User: Which surface of large ribosomal subunit protein bL25, from Chloroflexota, does this minibinder cover?

Target: MAERTVLEVQPRTVMGKATRRLRREGLIPANVYGHKQDPMPIQLDAVIFDRLRRQHAARNIINLRLPDAPEQTALIRHVQHAPTGEVLHVDFTRVSLRERLEVKVPLHFVGEAPGVKIQGGILLHLLDALTVECTAASIVESLDVDITSLEDIDSTLHAKDVKLPNGYKLVTDPEEPIVKVSAPRVELPETAAPEAEAAEEAPAAEETPAPSEESAE

Starting binder: DFYLLFMIDFLMDRVFEIYEKGDYEKQKAALALAIMLQYAHRDVREGKISRREGYRRFRRYLRWYEELAAR

Predicted structure:
């Protein structure tokens, strides 16, 4: 997990209409919600928050640093703007990076399957994501699946064949197929293919289109 | 890119509505989806994924959101 943005905040005792004074002093009132707790009123520096937003870090997990408490991990829930564009209020939602979550993580298939390239099969993506259990801190954006082991028609990979990071538990049925090489559906048994190839070789030497008898003259 | 970033932001707002109003299981699922949306937003913004891949991920997360909202 990349470094998270830290935002230094202070507890807030100024409420209601008195919060206009905070804004004139360069502070933004905010609340931290979630984790089955009452909302916690805080205040933060407007310049620092604006810099964070310009860097597009406002959508990331943010560590809220408090003077008298451990850092709290949060996501920005809502930013209230005045008509003039200035930030009036920010809502944060507490998150637990250690809480175990079920996540649908996309699969990224890498490599080339010999069963497709060499054997002429069709690659069927039976699942495009796996459901796994992991902590919020360990969530990855995708799981790589190497398909080079799919050498033949009817070769199949299953959910259990996917390499998972430490701390992950597979929730999808381990026997669930995720990708398969299938035979071409429009093609009849191989007996037709060899004869078609032979006929193609014969037509390459074929002179029938060439009996343009005009050239015999 | 700007349009895709806007759509991801919009979907994230919908996910946070579920997080606020849902029961514990919905809140956990919404949190997981919010994090995946943040990764997609970052990767699109930083140009780490192609435009085609960005839209493919967005559609996957939209489907996930629809399943979550229907519960």
């Amino acid at each position: 997990m990349a470094e998270r943005t830290v935002l230094e905040v202070q507890p807030r005792t100024v409420m209601g209409k008195a919060t206009r004074r905070l804004r004139r002093e360069g502070l933004i009132p905010a609340n931290v919600y979630g984790h089955k707790q009452d909302p916690m009123p805080i205040q933060l520096d407007a310049v620092i928050f604006d810099r964070l937003r310009r860097q597009h870090a406002a959508r990331n997990i943010i560590n809220l640093r408090l003077p008298d408490a451990p850092e709290q991990t949060a996501l920005i829930r809502h930013v209230q703007h005045a008509p003039t564009g200035e930030v009036l209020h920010v809502d944060f939602t507490r998150v637990s990076l250690r809480e175990r979550l079920e996540v649908k993580v996309p699969l990224h298939f890498v490599g080339e399957a010999p069963g497709v390239k060499i054997q002429g099969g069709i690659l069927l993506h039976l699942l495009d994501a796996l459901t796994v259990e992991c902590t919020a801190a360990s969530i990855v954006e995708s799981l790589d699946v190497d398909i080079t082991s799919l050498e033949d028609i009817d070769s199949t990979l299953h959910a259990k064949d996917v390499k998972l990071p430490n701390g992950y538990k597979l929730v999808t049925d381990p026997e669930e197929p995720i990708v398969k090489v299938s035979a071409p559906r429009v093609e009849l048994p191989e007996t037709a293919a060899p004869e078609a190839e032979a006929a193609e070789e014969a037509p390459a030497a074929e002179e029938t289109p060439a009996p343009s008898e005009e050239s015999a003259e | 890119d700007f349009y895709l970033l806007f759509m991801i932001d919009f979907l994230m707002d919908r996910v946070f509505e579920i997080y606020e109003k849902g029961d514990y299981e919905k809140q956990k699922a919404a949190l997981a989806l919010a994090i995946m949306l943040q990764y997609a937003h970052r990767d699109v913004r930083e140009g780490k994924i192609s435009r085609r891949e960005g839209y493919r991920r967005f559609r996957r997360y939209l489907r996930w959101y629809e399943e979550l909202a229907a519960r």

Advisor: It covers a stretch of strands and loops where nonpolar side chains, including the target's Leu75, Val95, Leu101, Val103 and Ile139, lie among charged ones such as Arg77, Glu99 and Glu141. The binder meets it mainly through helix 2, with help from helices 1 and 3. All structures and binding effects discussed here are computed predictions, not measurements.

User: Taking the best binder so far as the baseline, what does Ala32Met/Trp64Gln do?

Advisor: Predicted binding is greatly reduced, and no reliable bound arrangement emerges. Ala32 in helix 2 originally sits against target Leu101 and Val103, and Trp64 in helix 3 against Val103 and Lys104. Methionine may crowd that space, or glutamine may supply too little nonpolar surface. The starting binder remains the baseline.

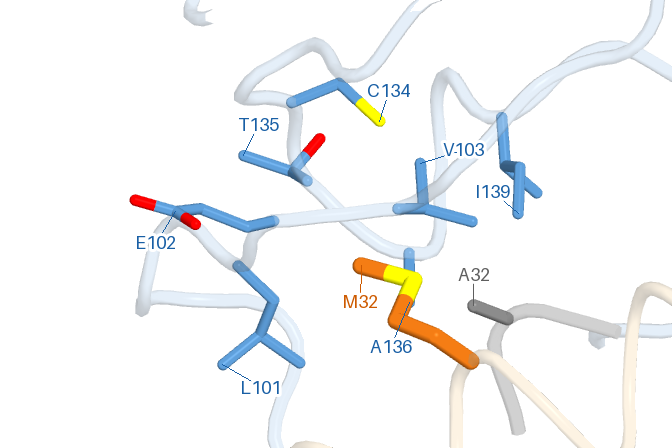
Ala32Met, with the old side chain gray, the new one orange, and target residues including Leu101 and Val103 blue. In every panel, a dashed line is a polar contact in that particular model; the text goes by what most predictions agree on, which may be fewer bonds.

User: What about Gln38Leu/Tyr39Phe?

Advisor: This design improves predicted binding and becomes the baseline. In helix 2, Leu38 keeps contact with target Leu75 and trades Asn60 for Arg59. Phe39 gives up tyrosine's hydrogen bond to the target Ile139 backbone, but still touches Ile139, Val140 and Glu141 and adds Met1 and Ala2. Nonpolar packing seems to suit this region, though neither replacement can be credited alone.

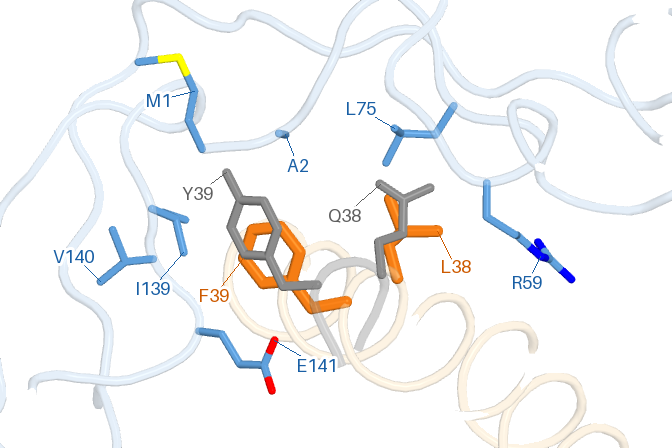
Gln38Leu/Tyr39Phe with target Met1, Ala2, Arg59, Leu75 and Ile139.

User: How does Lys28Arg/Met36Ala fare?

Advisor: Predicted binding is sharply reduced, with no dependable placement, so the baseline stands. Both positions are in helix 2. Arginine preserves the charge, whereas alanine removes most of a side chain that reaches target Pro106 and Glu141, making lost packing the likelier cause.

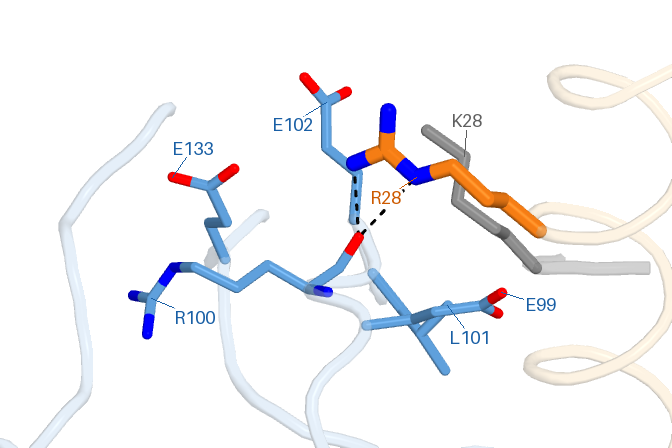
Lys28Arg with target Glu99, Arg100 and Leu101.

User: And Leu31Trp/Phe39Asn?

Advisor: Predicted binding is essentially unchanged, and neither replacement is kept. In helix 2, Trp31 retains leucine's contacts with target Val95 and Leu101, adds Leu75 and Ala136, and hydrogen-bonds to the Ser96 backbone. Asn39, however, only grazes the patch that phenylalanine covers. Gains and losses may cancel, although the binder also shifts, complicating that reading.

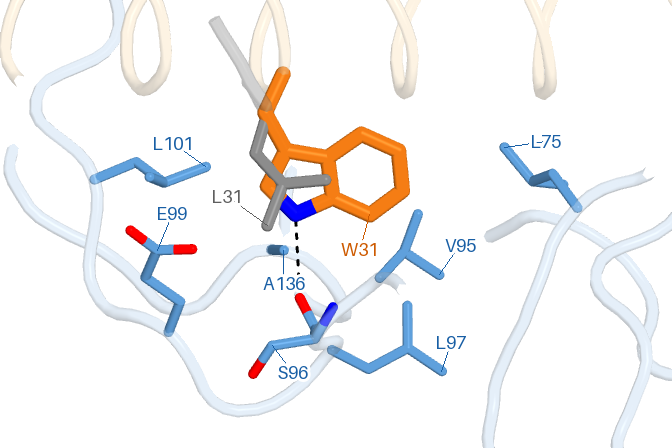
Leu31Trp with target Leu75, Val95, Ser96 and Leu101.

User: What happens with Ala32Glu/Arg45Lys?

Advisor: Predicted binding is greatly reduced, and the complex is too uncertain to interpret. In the baseline, which stays, Ala32 touches target Val103, while Arg45 in helix 2 hydrogen-bonds to the target His56 backbone. Burying glutamate beside valine is probably costly. Both larger residues at position 32 accompany large losses, suggesting limited room, though neither appears alone.

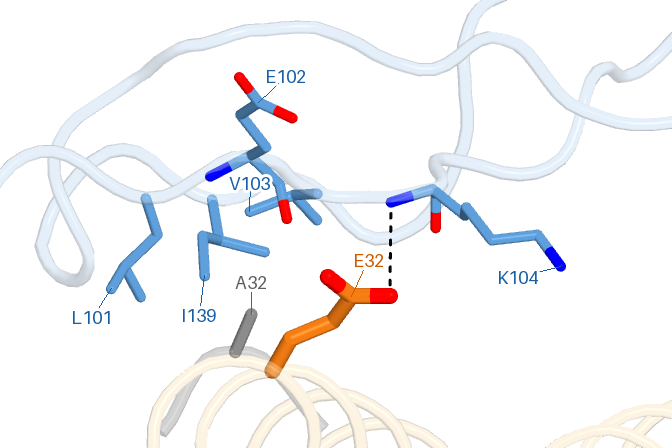
Ala32Glu with target Leu101, Val103 and Ile139.

User: What does Ile35Ala/Arg57Lys do?

Advisor: It reduces predicted binding and is set aside. Ile35 in helix 2 rests against target Ala136 and Ile139; alanine loses Ala136, though its backbone hydrogen-bonds to Asn60. In helix 3, lysine fails to maintain Arg57's salt bridge with target Glu141 despite carrying the same charge. Either loss could matter.

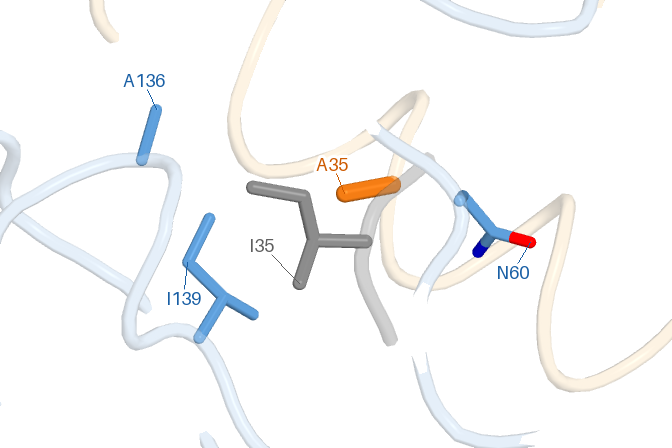
Ile35Ala with target Asn60, Ala136 and Ile139.

User: How about Phe16Asp/Trp64Arg?

Advisor: A large reduction in predicted binding follows, without a trustworthy bound structure, and the baseline holds. Phe16 in helix 1 covers target Leu75, Arg77 and Thr93, a surface that short, charged aspartate probably covers poorly. Arginine also puts positive charge where Trp64 meets target Lys104, which may cause repulsion.

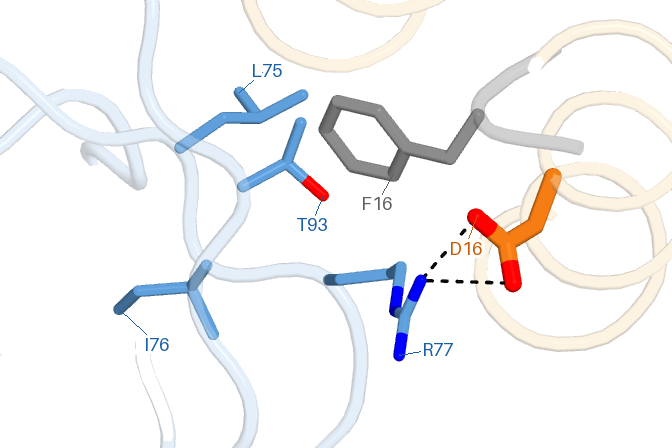
Phe16Asp with target Leu75, Arg77 and Thr93.

User: And Leu31Ile/Arg45Ser?

Advisor: Predicted binding stays about the same, so the baseline does too. Ile31 keeps target Val95 but loses Leu101, and the short Ser45 loses the hydrogen bond to target His56. New contacts elsewhere, including binder Ala32 with target Leu101 and binder Trp64 with target Val103, may compensate.

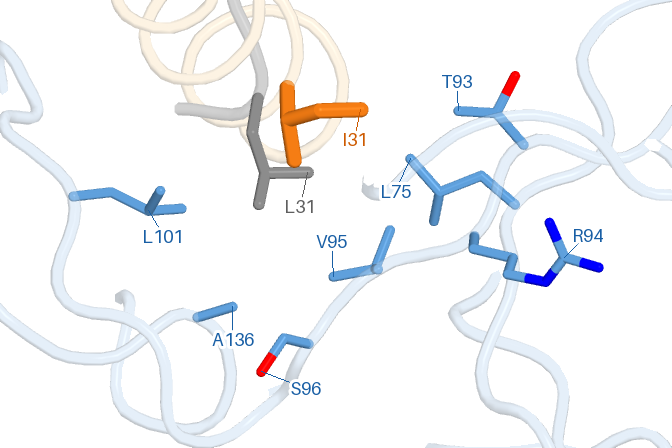
Leu31Ile with target Val95, Leu101 and Ala136.

User: What comes of Met36Phe/Asp43Lys?

Advisor: Predicted binding is improved, and both replacements join the baseline. Phe36 keeps methionine's contacts with target Pro106 and Glu141 while spreading onto the nonpolar Val103, Val105 and Ile139. Further along helix 2, Lys43 turns a like-charge encounter with target Glu141 into a salt bridge, although binder Arg42 loses its own bridge there. Fuller packing and better charge matching may both contribute.

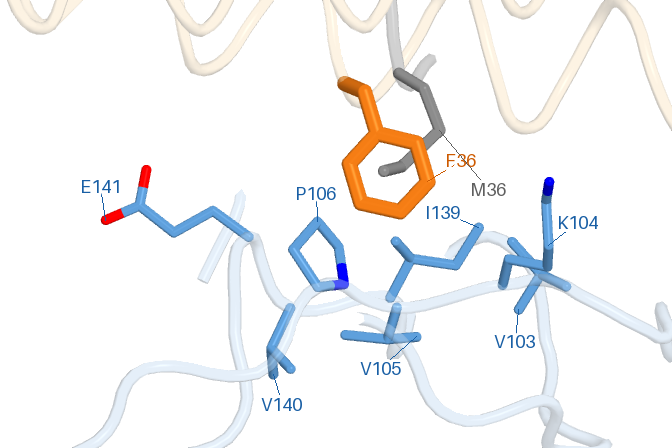
Met36Phe with target Val103, Val105, Pro106 and Ile139.

User: What about Phe16Leu/Glu17Asp?

Advisor: The pair improves predicted binding and is carried forward. Leu16 keeps target Arg77 but loses Leu75, while Asp17 forms a salt bridge with Arg77 where glutamate has no lasting contact. Binder Asp13 also bridges to that arginine, and binder Glu20 and Arg45 gain hydrogen bonds to target Tyr33 and the Arg59 backbone, respectively. These polar gains plausibly outweigh the lost packing.

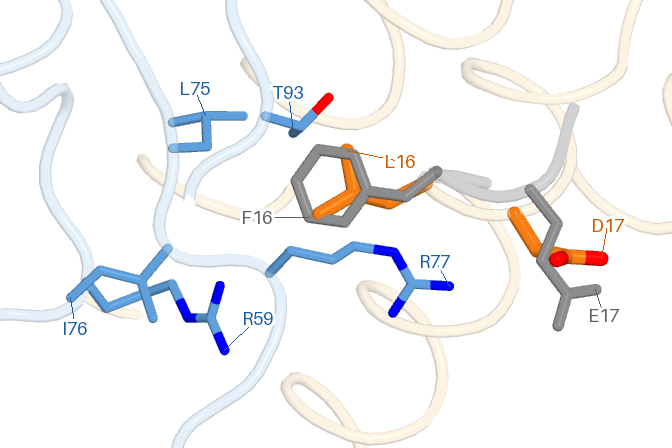
Phe16Leu/Glu17Asp with target Arg59, Leu75 and Arg77.

User: How does Leu16Phe/Tyr24Glu compare?

Advisor: Predicted binding is reduced, leaving the baseline in place. Phe16 reaches target Leu75 and Thr93 as well as Arg77, but binder Asp9 and Asp17 lose their salt bridges to target Arg59 and Arg77. In helix 2, Glu24 swaps tyrosine's hydrogen bond with target Glu99 for a probably repulsive pairing of negative charges.

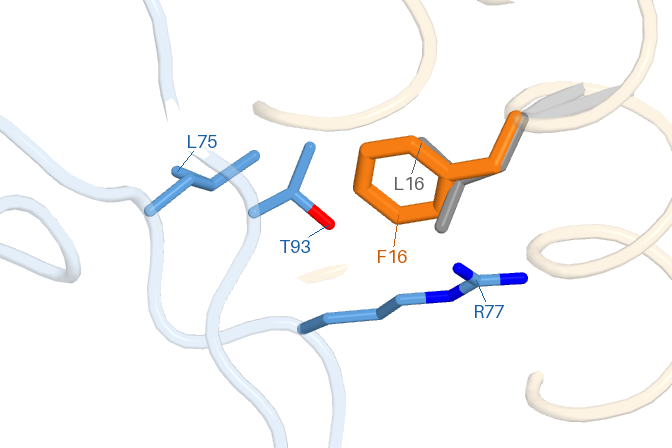
Leu16Phe with target Leu75, Arg77 and Thr93, the old binder overlaid on the new pose.

User: And Phe36Asn/Arg45Thr?

Advisor: This design greatly reduces predicted binding and is dropped. Small, polar Asn36 merely brushes target Lys104, giving up phenylalanine's broad nonpolar contact. Thr45 touches target Ala57 and Ala58 but lacks arginine's hydrogen bonds to His56, Arg59 and Asn60. Since serine at position 45 is tolerated in an earlier design, losing Phe36 is the stronger suspect.

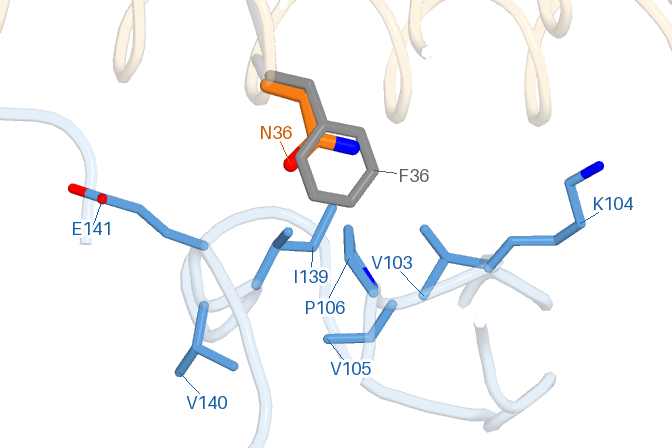
Phe36Asn with target Val103, Lys104, Pro106 and Ile139.

User: What does Tyr24Asn/Phe39Leu do?

Advisor: It leaves predicted binding roughly unchanged and is not adopted. Asn24 loses the hydrogen bond to target Glu99, while Leu39 loses target Ile139 but retains Met1, Ala2, Val140 and Glu141. That hydrogen bond appears dispensable, and leucine seems able to do much of the ring's work.

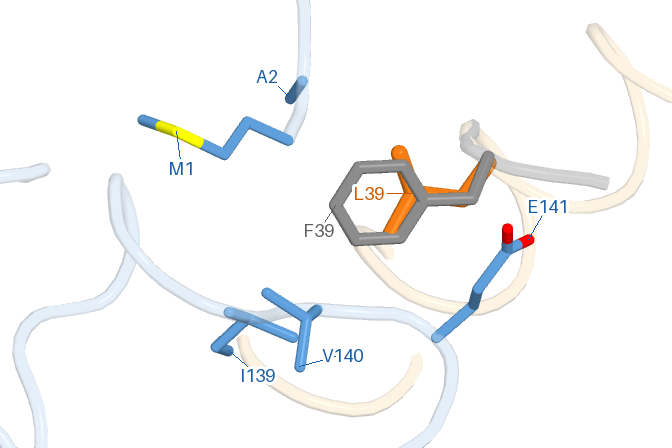
Phe39Leu with target Met1, Ala2, Ile139 and Val140.

User: What happens with Leu31Ile/Phe36His?

Advisor: There is little change in predicted binding, so the baseline remains. Ile31 holds target Val95 but loses Ala136. His36 covers less than phenylalanine, yet touches target Pro106 and hydrogen-bonds to the Lys104 backbone, while binder Tyr61 also reaches Pro106. A ring that can hydrogen-bond may offset lost packing in a way asparagine does not.

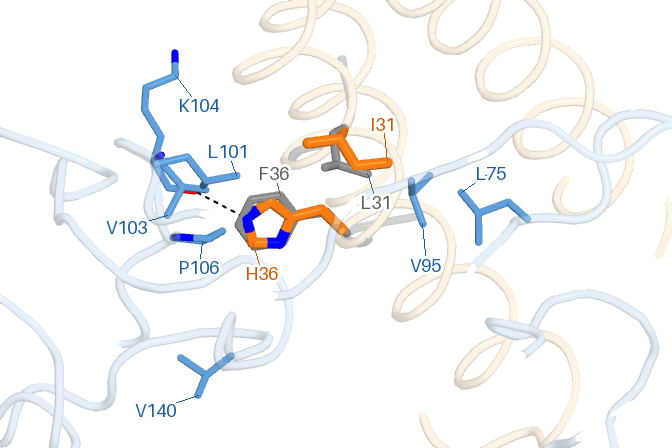
Leu31Ile/Phe36His with target Val95, Lys104 and Pro106.

User: How about Tyr24Arg/Leu31Ile?

Advisor: Predicted binding is improved, making this design the baseline. Arg24 replaces the hydrogen bond to target Glu99 with a salt bridge, and Ile31 adds target Leu97 to Val95 and Ala136. Helix 1 contacts also rearrange, with binder Leu16 reaching target Leu75. Because Ile31 also appears in designs with unchanged predicted binding, the charge pair is the likelier contributor, though it is not isolated.

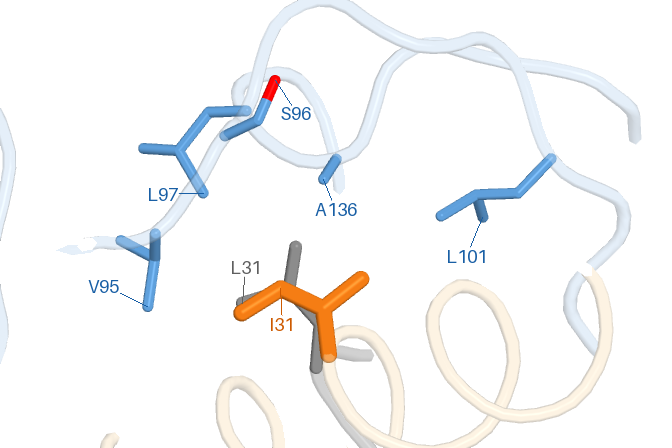
Leu31Ile with target Val95, Leu97 and Ala136.

User: Which design is best overall, and what does this target want from a binder?

Advisor: The best carries Phe16Leu/Glu17Asp/Tyr24Arg/Leu31Ile/Met36Phe/Gln38Leu/Tyr39Phe/Asp43Lys. Its predicted binding is greatly improved over the start, and its interface is modelled with confidence.

Its sequence: DFYLLFMIDFLMDRVLDIYEKGDREKQKAAIALAIFLLFAHRKVREGKISRREGYRRFRRYLRWYEELAAR

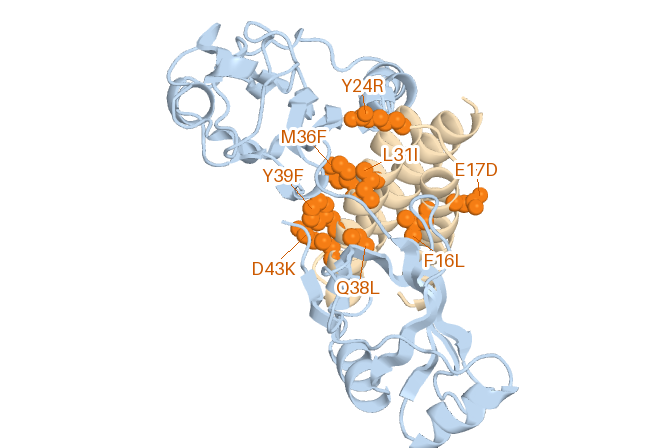
The final complex, with the target pale blue, the binder pale orange and side chains that differ from the start as orange spheres.

The predictions favor a nonpolar face on binder helix 2: Ile31 against target Val95, Ile35 against Ile139, Phe36 across Val103 and Pro106, Leu38 against Leu75, and Phe39 beside Val140. Histidine at 36 and leucine at 39 appear tolerable. On helix 1, position 16 seems best kept nonpolar, with leucine sufficient.

Around that face, they favor complementary charges: binder Asp13 and Asp17 for target Arg77, Arg24 for target Glu99, and Lys43 and Arg57 for target Glu141.

They argue against enlarging binder Ala32, shrinking 35, putting alanine or asparagine at 36, or placing acidic side chains at 16, 24 or 43. Since the replacements come in pairs, each single-position preference remains an inference.